# Shaping a minibinder against a DUF4262 protein

Our target is a DUF4262 domain-containing protein from Hyphomonadaceae: MAHREYNQFEQQMFTNIREHGWHGMHVFDPDGLTPSFTYSVGFSTTLNAPEFIIFGLSSKLMHSILWEVFRQLKNAQAVEQGQRWHGLLEGFTCVSMHATHEDLFKEYATSAGWYWKETGHEGHPEVCQLIWPGAQQGLFPWEQGCVQDVIDAQPQLWG

We start from this 63-residue minibinder: RFESIFEEVEEALEDGVTVEFRRPGEENYPLLRRLVRELAERSDDDDLFIYFYFGFGRFRIVA

Computed backbone of the complex, before any changes:
Amino acid sequence: MAHREYNQFEQQMFTNIREHGWHGMHVFDPDGLTPSFTYSVGFSTTLNAPEFIIFGLSSKLMHSILWEVFRQLKNAQAVEQGQRWHGLLEGFTCVSMHATHEDLFKEYATSAGWYWKETGHEGHPEVCQLIWPGAQQGLFPWEQGCVQDVIDAQPQLWG
Amino acid sequence: RFESIFEEVEEALEDGVTVEFRRPGEENYPLLRRLVRELAERSDDDDLFIYFYFGFGRFRIVA
């Protein structure tokens, strides 16, 4: 007979998903070598939608953006490859791409992978990366001329 | 340096977000311990739970 005890992190995650529909994970590199990011846990089970990951903004802003993604998904916003998103970041359109990076669940969305399996699912949930354009030029990281700071802030987890 | 990290972590915890750090080298342990201590001292949230977990190569702090 297996005895299951969840630690406080796991308990908080389950509580937030039950009460709010999802739980936010914010990840720092304490060495400052890679950009911070925030990702969702619970979009997949609550909405039957991809989890989302976003890089390179303040923790408060990234969390706020993912809340708005949650609300738009709840209102039937489609998520196709290259989907354009409005109303997430004032004055800018964002783009989402399906994440395919081989280390996605090992190095990035680890808790989303854990939760998916813990709730009885095989494999991994779908994950989309939400990508923002540089404020000065309005260019995305894949566009010619995008400044390096915008590119460096947003590791490519798609393609 | 410490102050900016503290503020960003504090903001995330106020939003109910779990904060993770990638597995730090030992040189970062004093910073992380100080961070946890000062968050606990300055929090007006009686339900603040501070949790260190060395699973999956990450430290975690939970509000």

The site centres on a target strand running from His23 to Phe28. The binder lays its first strand alongside, with Thr18, Glu20 and the following loop residue Arg22 hydrogen-bonding backbone to backbone. Around this pairing, the target offers Phe9 on one helix, Ser59 and His63 on another, a loop bearing Pro30 and Asp31, and the acidic Glu107.

Every structure and binding outcome here is computed, and none has experimental backing. We compare each design with the best so far, which we call the incumbent.

## Gly16Asp + Val17Asn

Gly16Asp + Val17Asn is predicted to be neutral for binding, so we keep the starting design. In the binder's loop, Asn17 gives up valine's contact with target Met25 but hydrogen-bonds to target His63, while position 16 loses its backbone bond to target Asn16. The gains and losses may cancel.

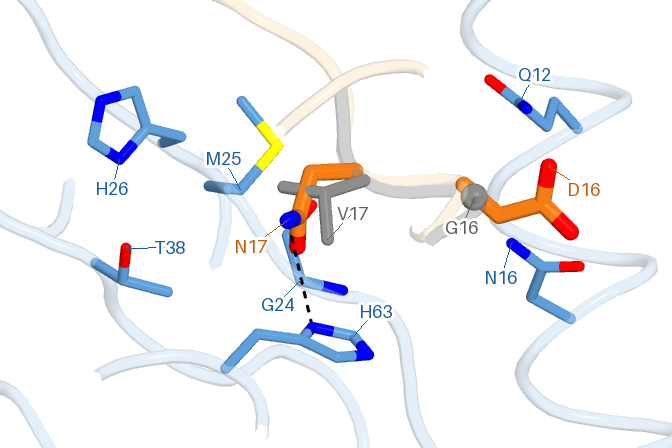
Gly16Asp + Val17Asn near target Asn16, Met25 and His63, with old side chains gray, new ones orange and target residues blue. Only one of the repeated predictions is pictured each time, with dashes for its possible hydrogen bonds; a bond that most other predictions lack is treated as absent in the text.

## Ala12Asn + Phe21Arg

With Ala12Asn + Phe21Arg, predicted binding comes out far weaker than for the incumbent. The binder's Phe21 rests against target Phe28 and Pro30, a nonpolar patch that plausibly suits arginine poorly. But we have no reliable model of the new complex, and the helix substitution could contribute.

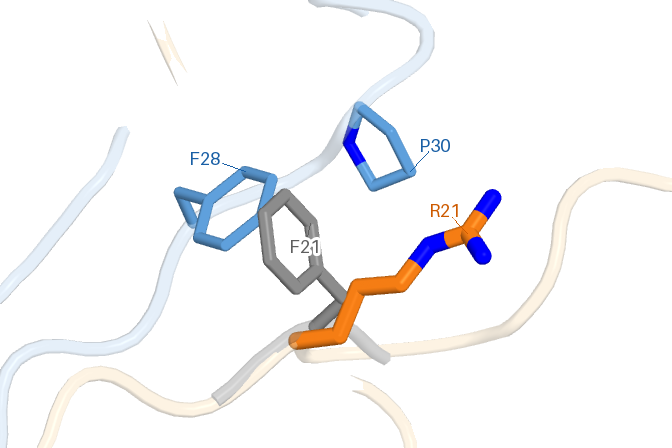
Phe21Arg beside target Phe28 and Pro30.

## Ala12Asn + Asp15Thr + Arg22Ile

The binder with Ala12Asn + Asp15Thr + Arg22Ile is expected to underperform the incumbent. Its placement is uncertain, but isoleucine cannot reproduce the salt bridge from binder Arg22 to target Glu107. We cannot separate that loss from the two helix changes near target Ser59 and His63.

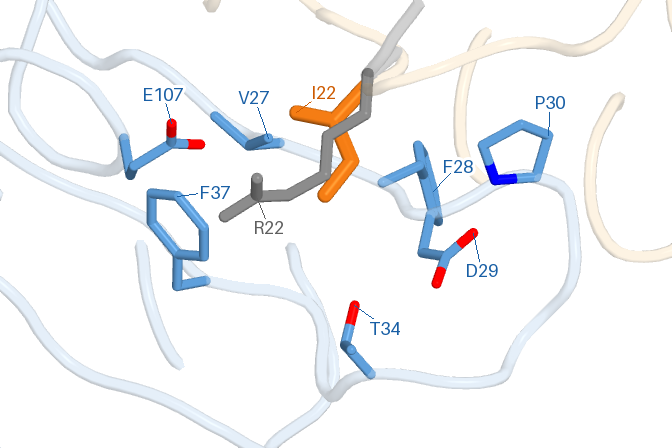
Arg22Ile among target Phe28, Asp29 and Glu107.

## Glu8Asp + Ala12Ser + Val19Lys

Glu8Asp + Ala12Ser + Val19Lys is predicted to be strongly detrimental to binding. Binder Glu8 touches target Phe28 and Ser59, whereas Ala12 and Val19 hardly reach the target. A lysine in the middle of the pairing strand might disturb the binder's own packing, though without a dependable structure that is a guess.

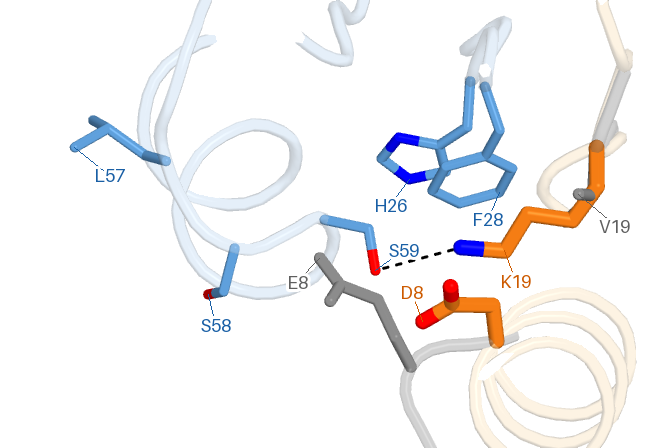
Glu8Asp + Val19Lys near target His26, Phe28 and Ser59.

## Glu20Leu + Phe21Leu + Phe56Asn

With Glu20Leu + Phe21Leu + Phe56Asn, computed binding comes out weaker, and the complex is poorly defined. In the incumbent, Glu20 lies over target Met25 and Val27, and Phe56 makes no lasting contact. That points toward the two strand substitutions, without isolating either.

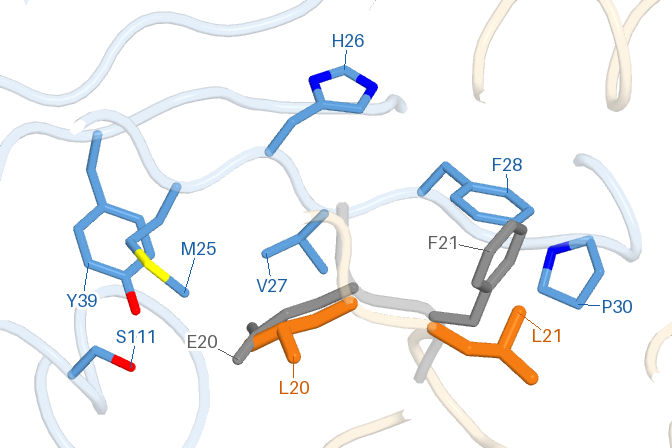
Glu20Leu + Phe21Leu along target Met25, Val27, Phe28 and Pro30.

## Glu8Ala + Val9Met + Thr18Leu

The binder with Glu8Ala + Val9Met + Thr18Leu falls far short of the incumbent in predicted binding. No trustworthy arrangement emerges. Leucine lacks the hydroxyl that binder Thr18 offers target His23, and alanine at position 8 has less reach toward target Phe28. Either loss could matter.

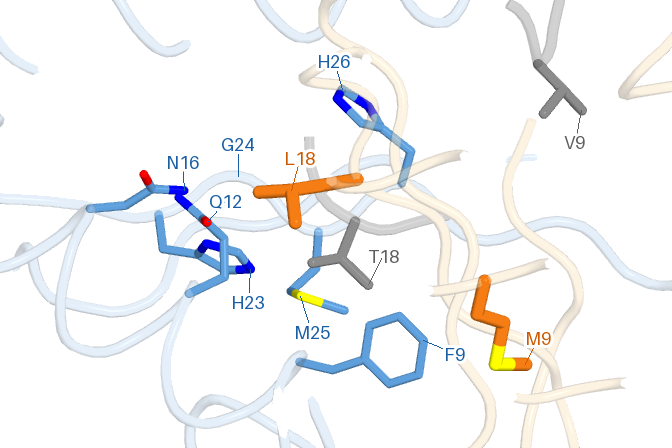
Val9Met + Thr18Leu, with target Phe9, His23 and Met25.

## Glu20Val + Phe56Glu

Glu20Val + Phe56Glu is expected to be detrimental to binding. Valine generally suits strands and could keep binder Glu20's backbone bonds to target His26 and Phe28, yet this design finds no convincing position. The old contacts do not tell us why.

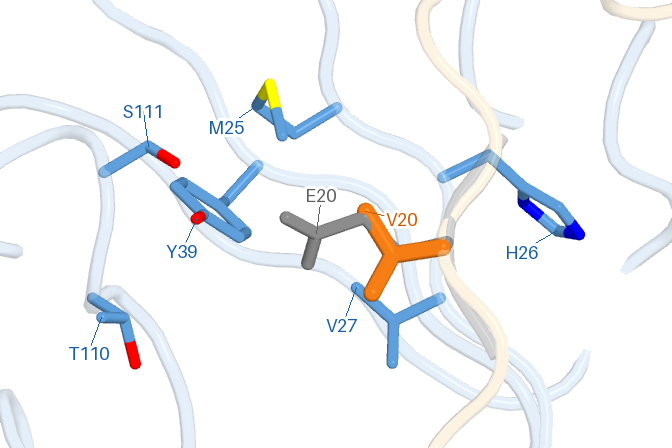
Glu20Val beside target Met25, His26 and Val27.

## Asn28Gln + Arg60Lys

With Asn28Gln + Arg60Lys, modelled binding comes out weaker than for the incumbent. Binder Asn28 hydrogen-bonds to target Asp31, and binder Arg60 lies against target Phe9. Both substitutions are conservative, so side-chain length or shape may matter, but the new geometry is too uncertain to check.

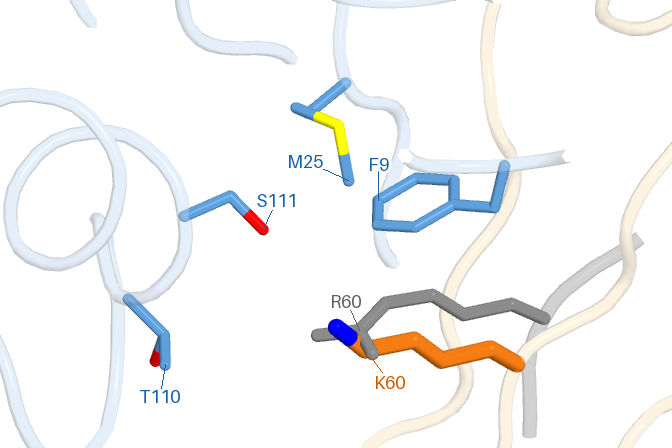
Arg60Lys near target Phe9, Met25 and Ser111.

## Asp15Leu + Phe21Ile

The binder with Asp15Leu + Phe21Ile is predicted to outbind the incumbent, and we carry both substitutions forward. On the first helix, Leu15 keeps aspartate's contact with target His63 and adds target Lys60, whose long carbon chain can suit a nonpolar partner. Ile21 still covers target Phe28 and Pro30, so that contact needs no aromatic ring on the binder. Either substitution could supply the gain.

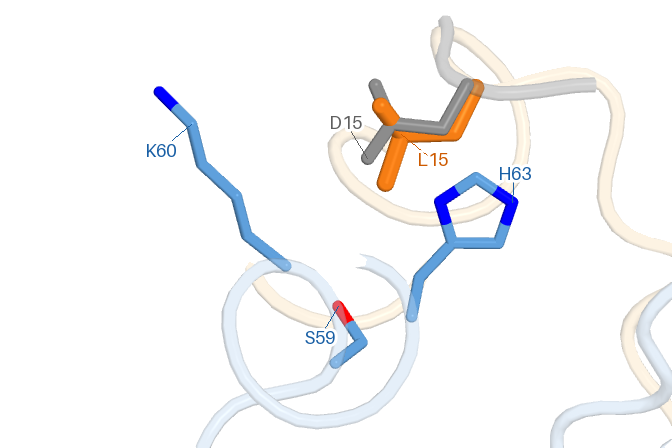
Asp15Leu beside target Ser59, Lys60 and His63.

## Glu27Lys + Arg58Ser + Ala63Leu

Relative to the new incumbent, Glu27Lys + Arg58Ser + Ala63Leu is predicted to be detrimental to binding. Binder Lys27 turns a like-charge encounter with target Asp31 into a salt bridge. However, Ser58 loses arginine's hydrogen bonds to target Thr110 and the Lys106 backbone, and Leu63 loses a backbone bond to target Gln12. Those losses seem to outweigh the new charge pair.

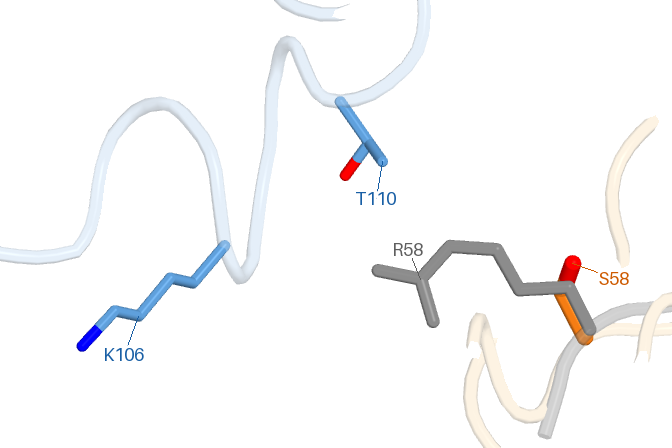
Arg58Ser near target Lys106 and Thr110.

## Val17His + Leu35Phe

With Val17His + Leu35Phe, predicted binding comes out far weaker. Binder Val17 nestles between the target strand and target His63, while Leu35 only grazes target Phe28. Bulky rings might crowd the interface or the binder's core, though we have no reliable structure to show it.

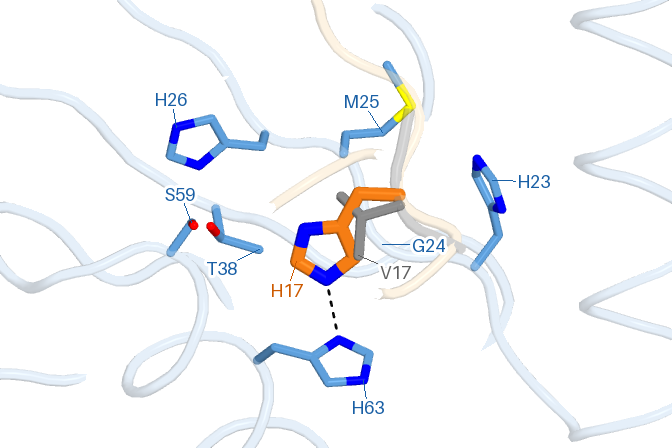
Val17His among target Gly24, Met25, His26 and His63.

## Leu15Ile + Glu20Gln

The binder with Leu15Ile + Glu20Gln is expected to underperform the incumbent by a wide margin, and its docking is unresolved. Isoleucine branches close to the backbone and may fit the helix facing target Lys60 and His63 less well. Glutamine removes a charge from the pairing strand. The known contacts cannot account for so large a drop.

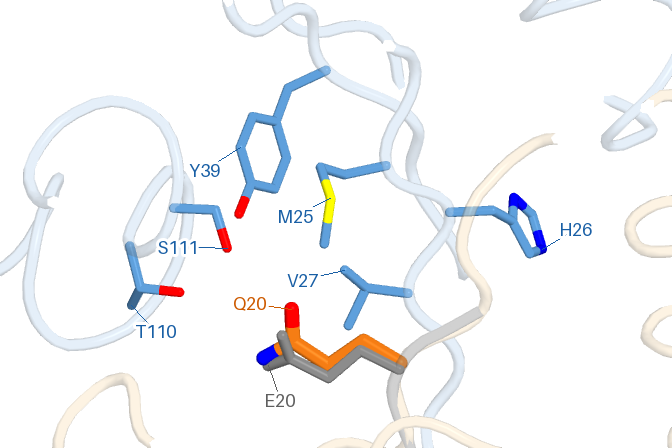
Glu20Gln near target Met25, Val27 and Tyr39.

## Thr18Ser + Arg22Phe + Pro24Val

Thr18Ser + Arg22Phe + Pro24Val is predicted to be neutral for binding, and the incumbent stays. Binder Ser18 preserves the hydrogen bond to target His23. Phe22 gives up the salt bridge to target Glu107 but spreads across target Asp29, Thr34 and Phe37, which suggests that broader packing can offset a lost charge pair.

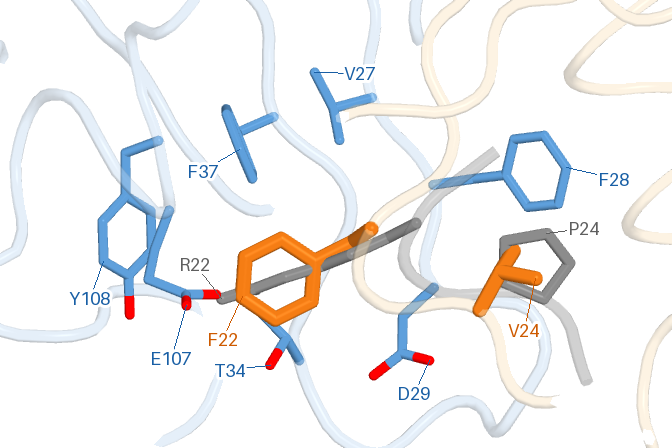
Arg22Phe + Pro24Val, with target Asp29, Phe37, Glu107 and Tyr108.

## Arg22Met + Asn28Ile + Arg58Phe

With Arg22Met + Asn28Ile + Arg58Phe, computed binding comes out far weaker, with no settled arrangement. The outgoing side chains make polar contacts with target Glu107, Asp31 and Thr110, respectively. Their nonpolar replacements cannot, and losing these together is probably too costly.

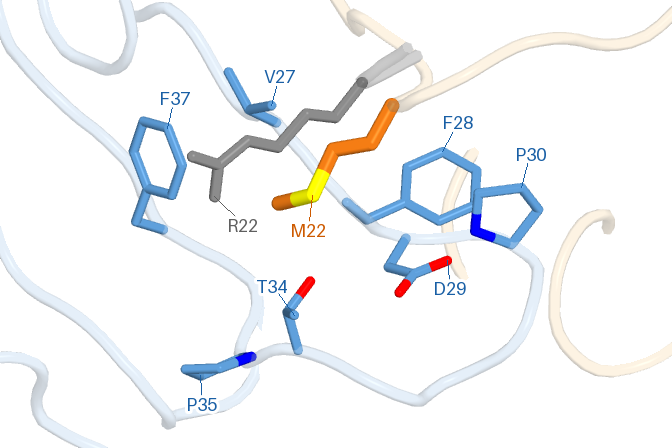
Arg22Met near target Val27, Asp29 and Phe37.

## Val17Glu + Arg58Ile

The binder with Val17Glu + Arg58Ile matches the incumbent in predicted binding and does not replace it. Glu17 trades some packing for a hydrogen bond to target His63, much as asparagine does. Ile58 loses arginine's hydrogen bonds but still touches target Thr110, which may help it where serine falls short.

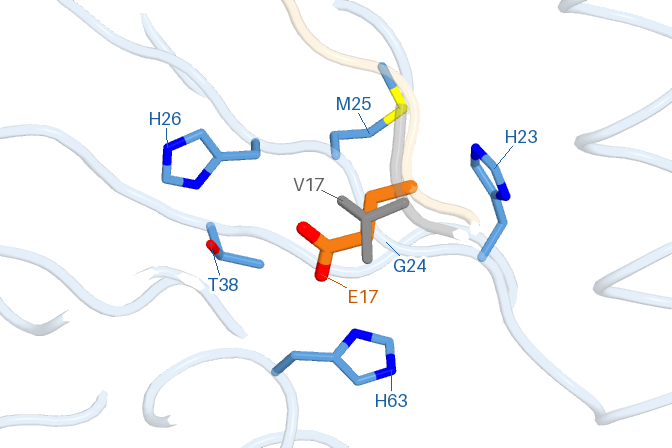
Val17Glu beside target Gly24, His26 and His63.

## Glu8Asp + Thr18Gln + Tyr53Asp

Glu8Asp + Thr18Gln + Tyr53Asp is predicted to be beneficial for binding, and this design becomes the incumbent. The shorter Asp8 keeps a hydrogen bond to target His26 and engages both the side chain and backbone of target Ser59. Gln18 retains the strand pairing and the bond to target His23, while its longer side chain reaches target Gln12 and the Phe9 backbone. Asp53 has no persistent target contact, so positions 8 and 18 look the likelier contributors, though neither is tested alone.

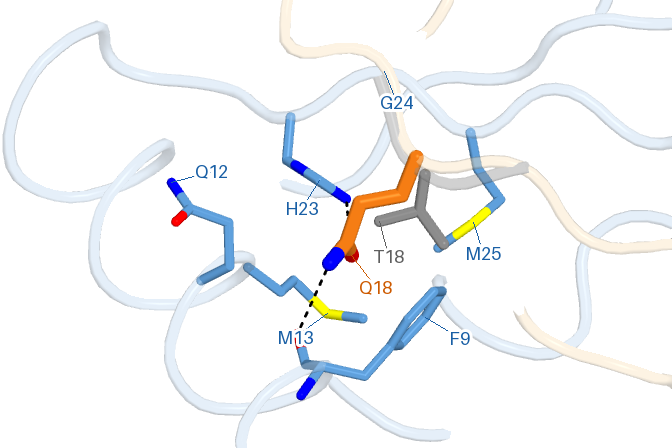
Thr18Gln among target Phe9, Gln12, His23 and Met25.

## Asp8Glu + Glu20Val

With Asp8Glu + Glu20Val, predicted binding comes out far weaker, so we keep the incumbent. Restoring binder Glu8 removes aspartate's side-chain bonds to target Ser59. Val20 maintains the backbone pairing but shifts its packing from target Met25 to Val27, and the binder's following loop loses contacts with target Asp29, Pro30 and Asp31. Both substitutions may share the cost.

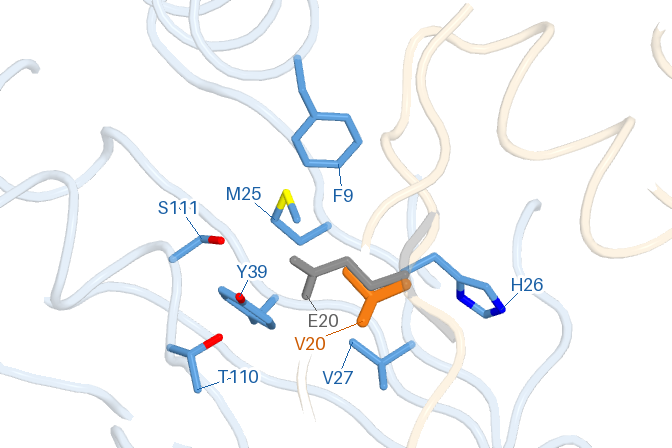
Glu20Val near target Met25, Val27 and Tyr39.

## What this target wants from a binder

The best design carries Glu8Asp + Asp15Leu + Thr18Gln + Phe21Ile + Tyr53Asp. Its predicted binding is far better than that of the starting design, and its interface is modelled with confidence.

Here is its sequence: RFESIFEDVEEALELGVQVEIRRPGEENYPLLRRLVRELAERSDDDDLFIYFDFGFGRFRIVA

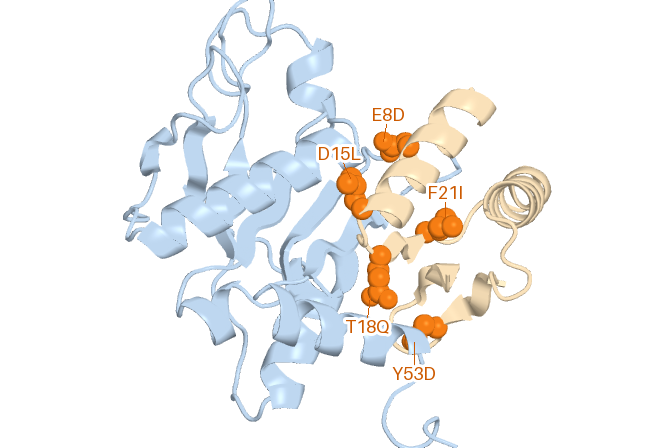
The final complex, with the target pale blue, the binder pale orange and side chains that differ from the start as orange spheres.

The predictions favor a binder strand paired with the backbone of target Gly24, His26 and Phe28. Along it, they favor a polar residue at 18 that bonds to target His23, with glutamine reaching further, and a nonpolar residue at 21 against target Phe28 and Pro30. Glutamate is the safest choice at binder position 20: every design replacing it fares worse, although none changes it alone.

On the binder's first helix, the preferred combination is a short hydrogen-bonding aspartate at 8, facing target Ser59, and leucine at 15, against target Lys60 and His63. Binder position 17 accommodates valine or a polar partner for target His63. Further out, the predictions favor keeping binder Asn28 near target Asp31, arginine or a broadly packing phenylalanine at 22, and a side chain at 58 that reaches target Thr110.

They disfavor designs that put positive charge at binder position 19 or 21, add rings at 17 and 35, or strip several polar contacts at once. Because every design combines substitutions, each of these preferences remains an inference.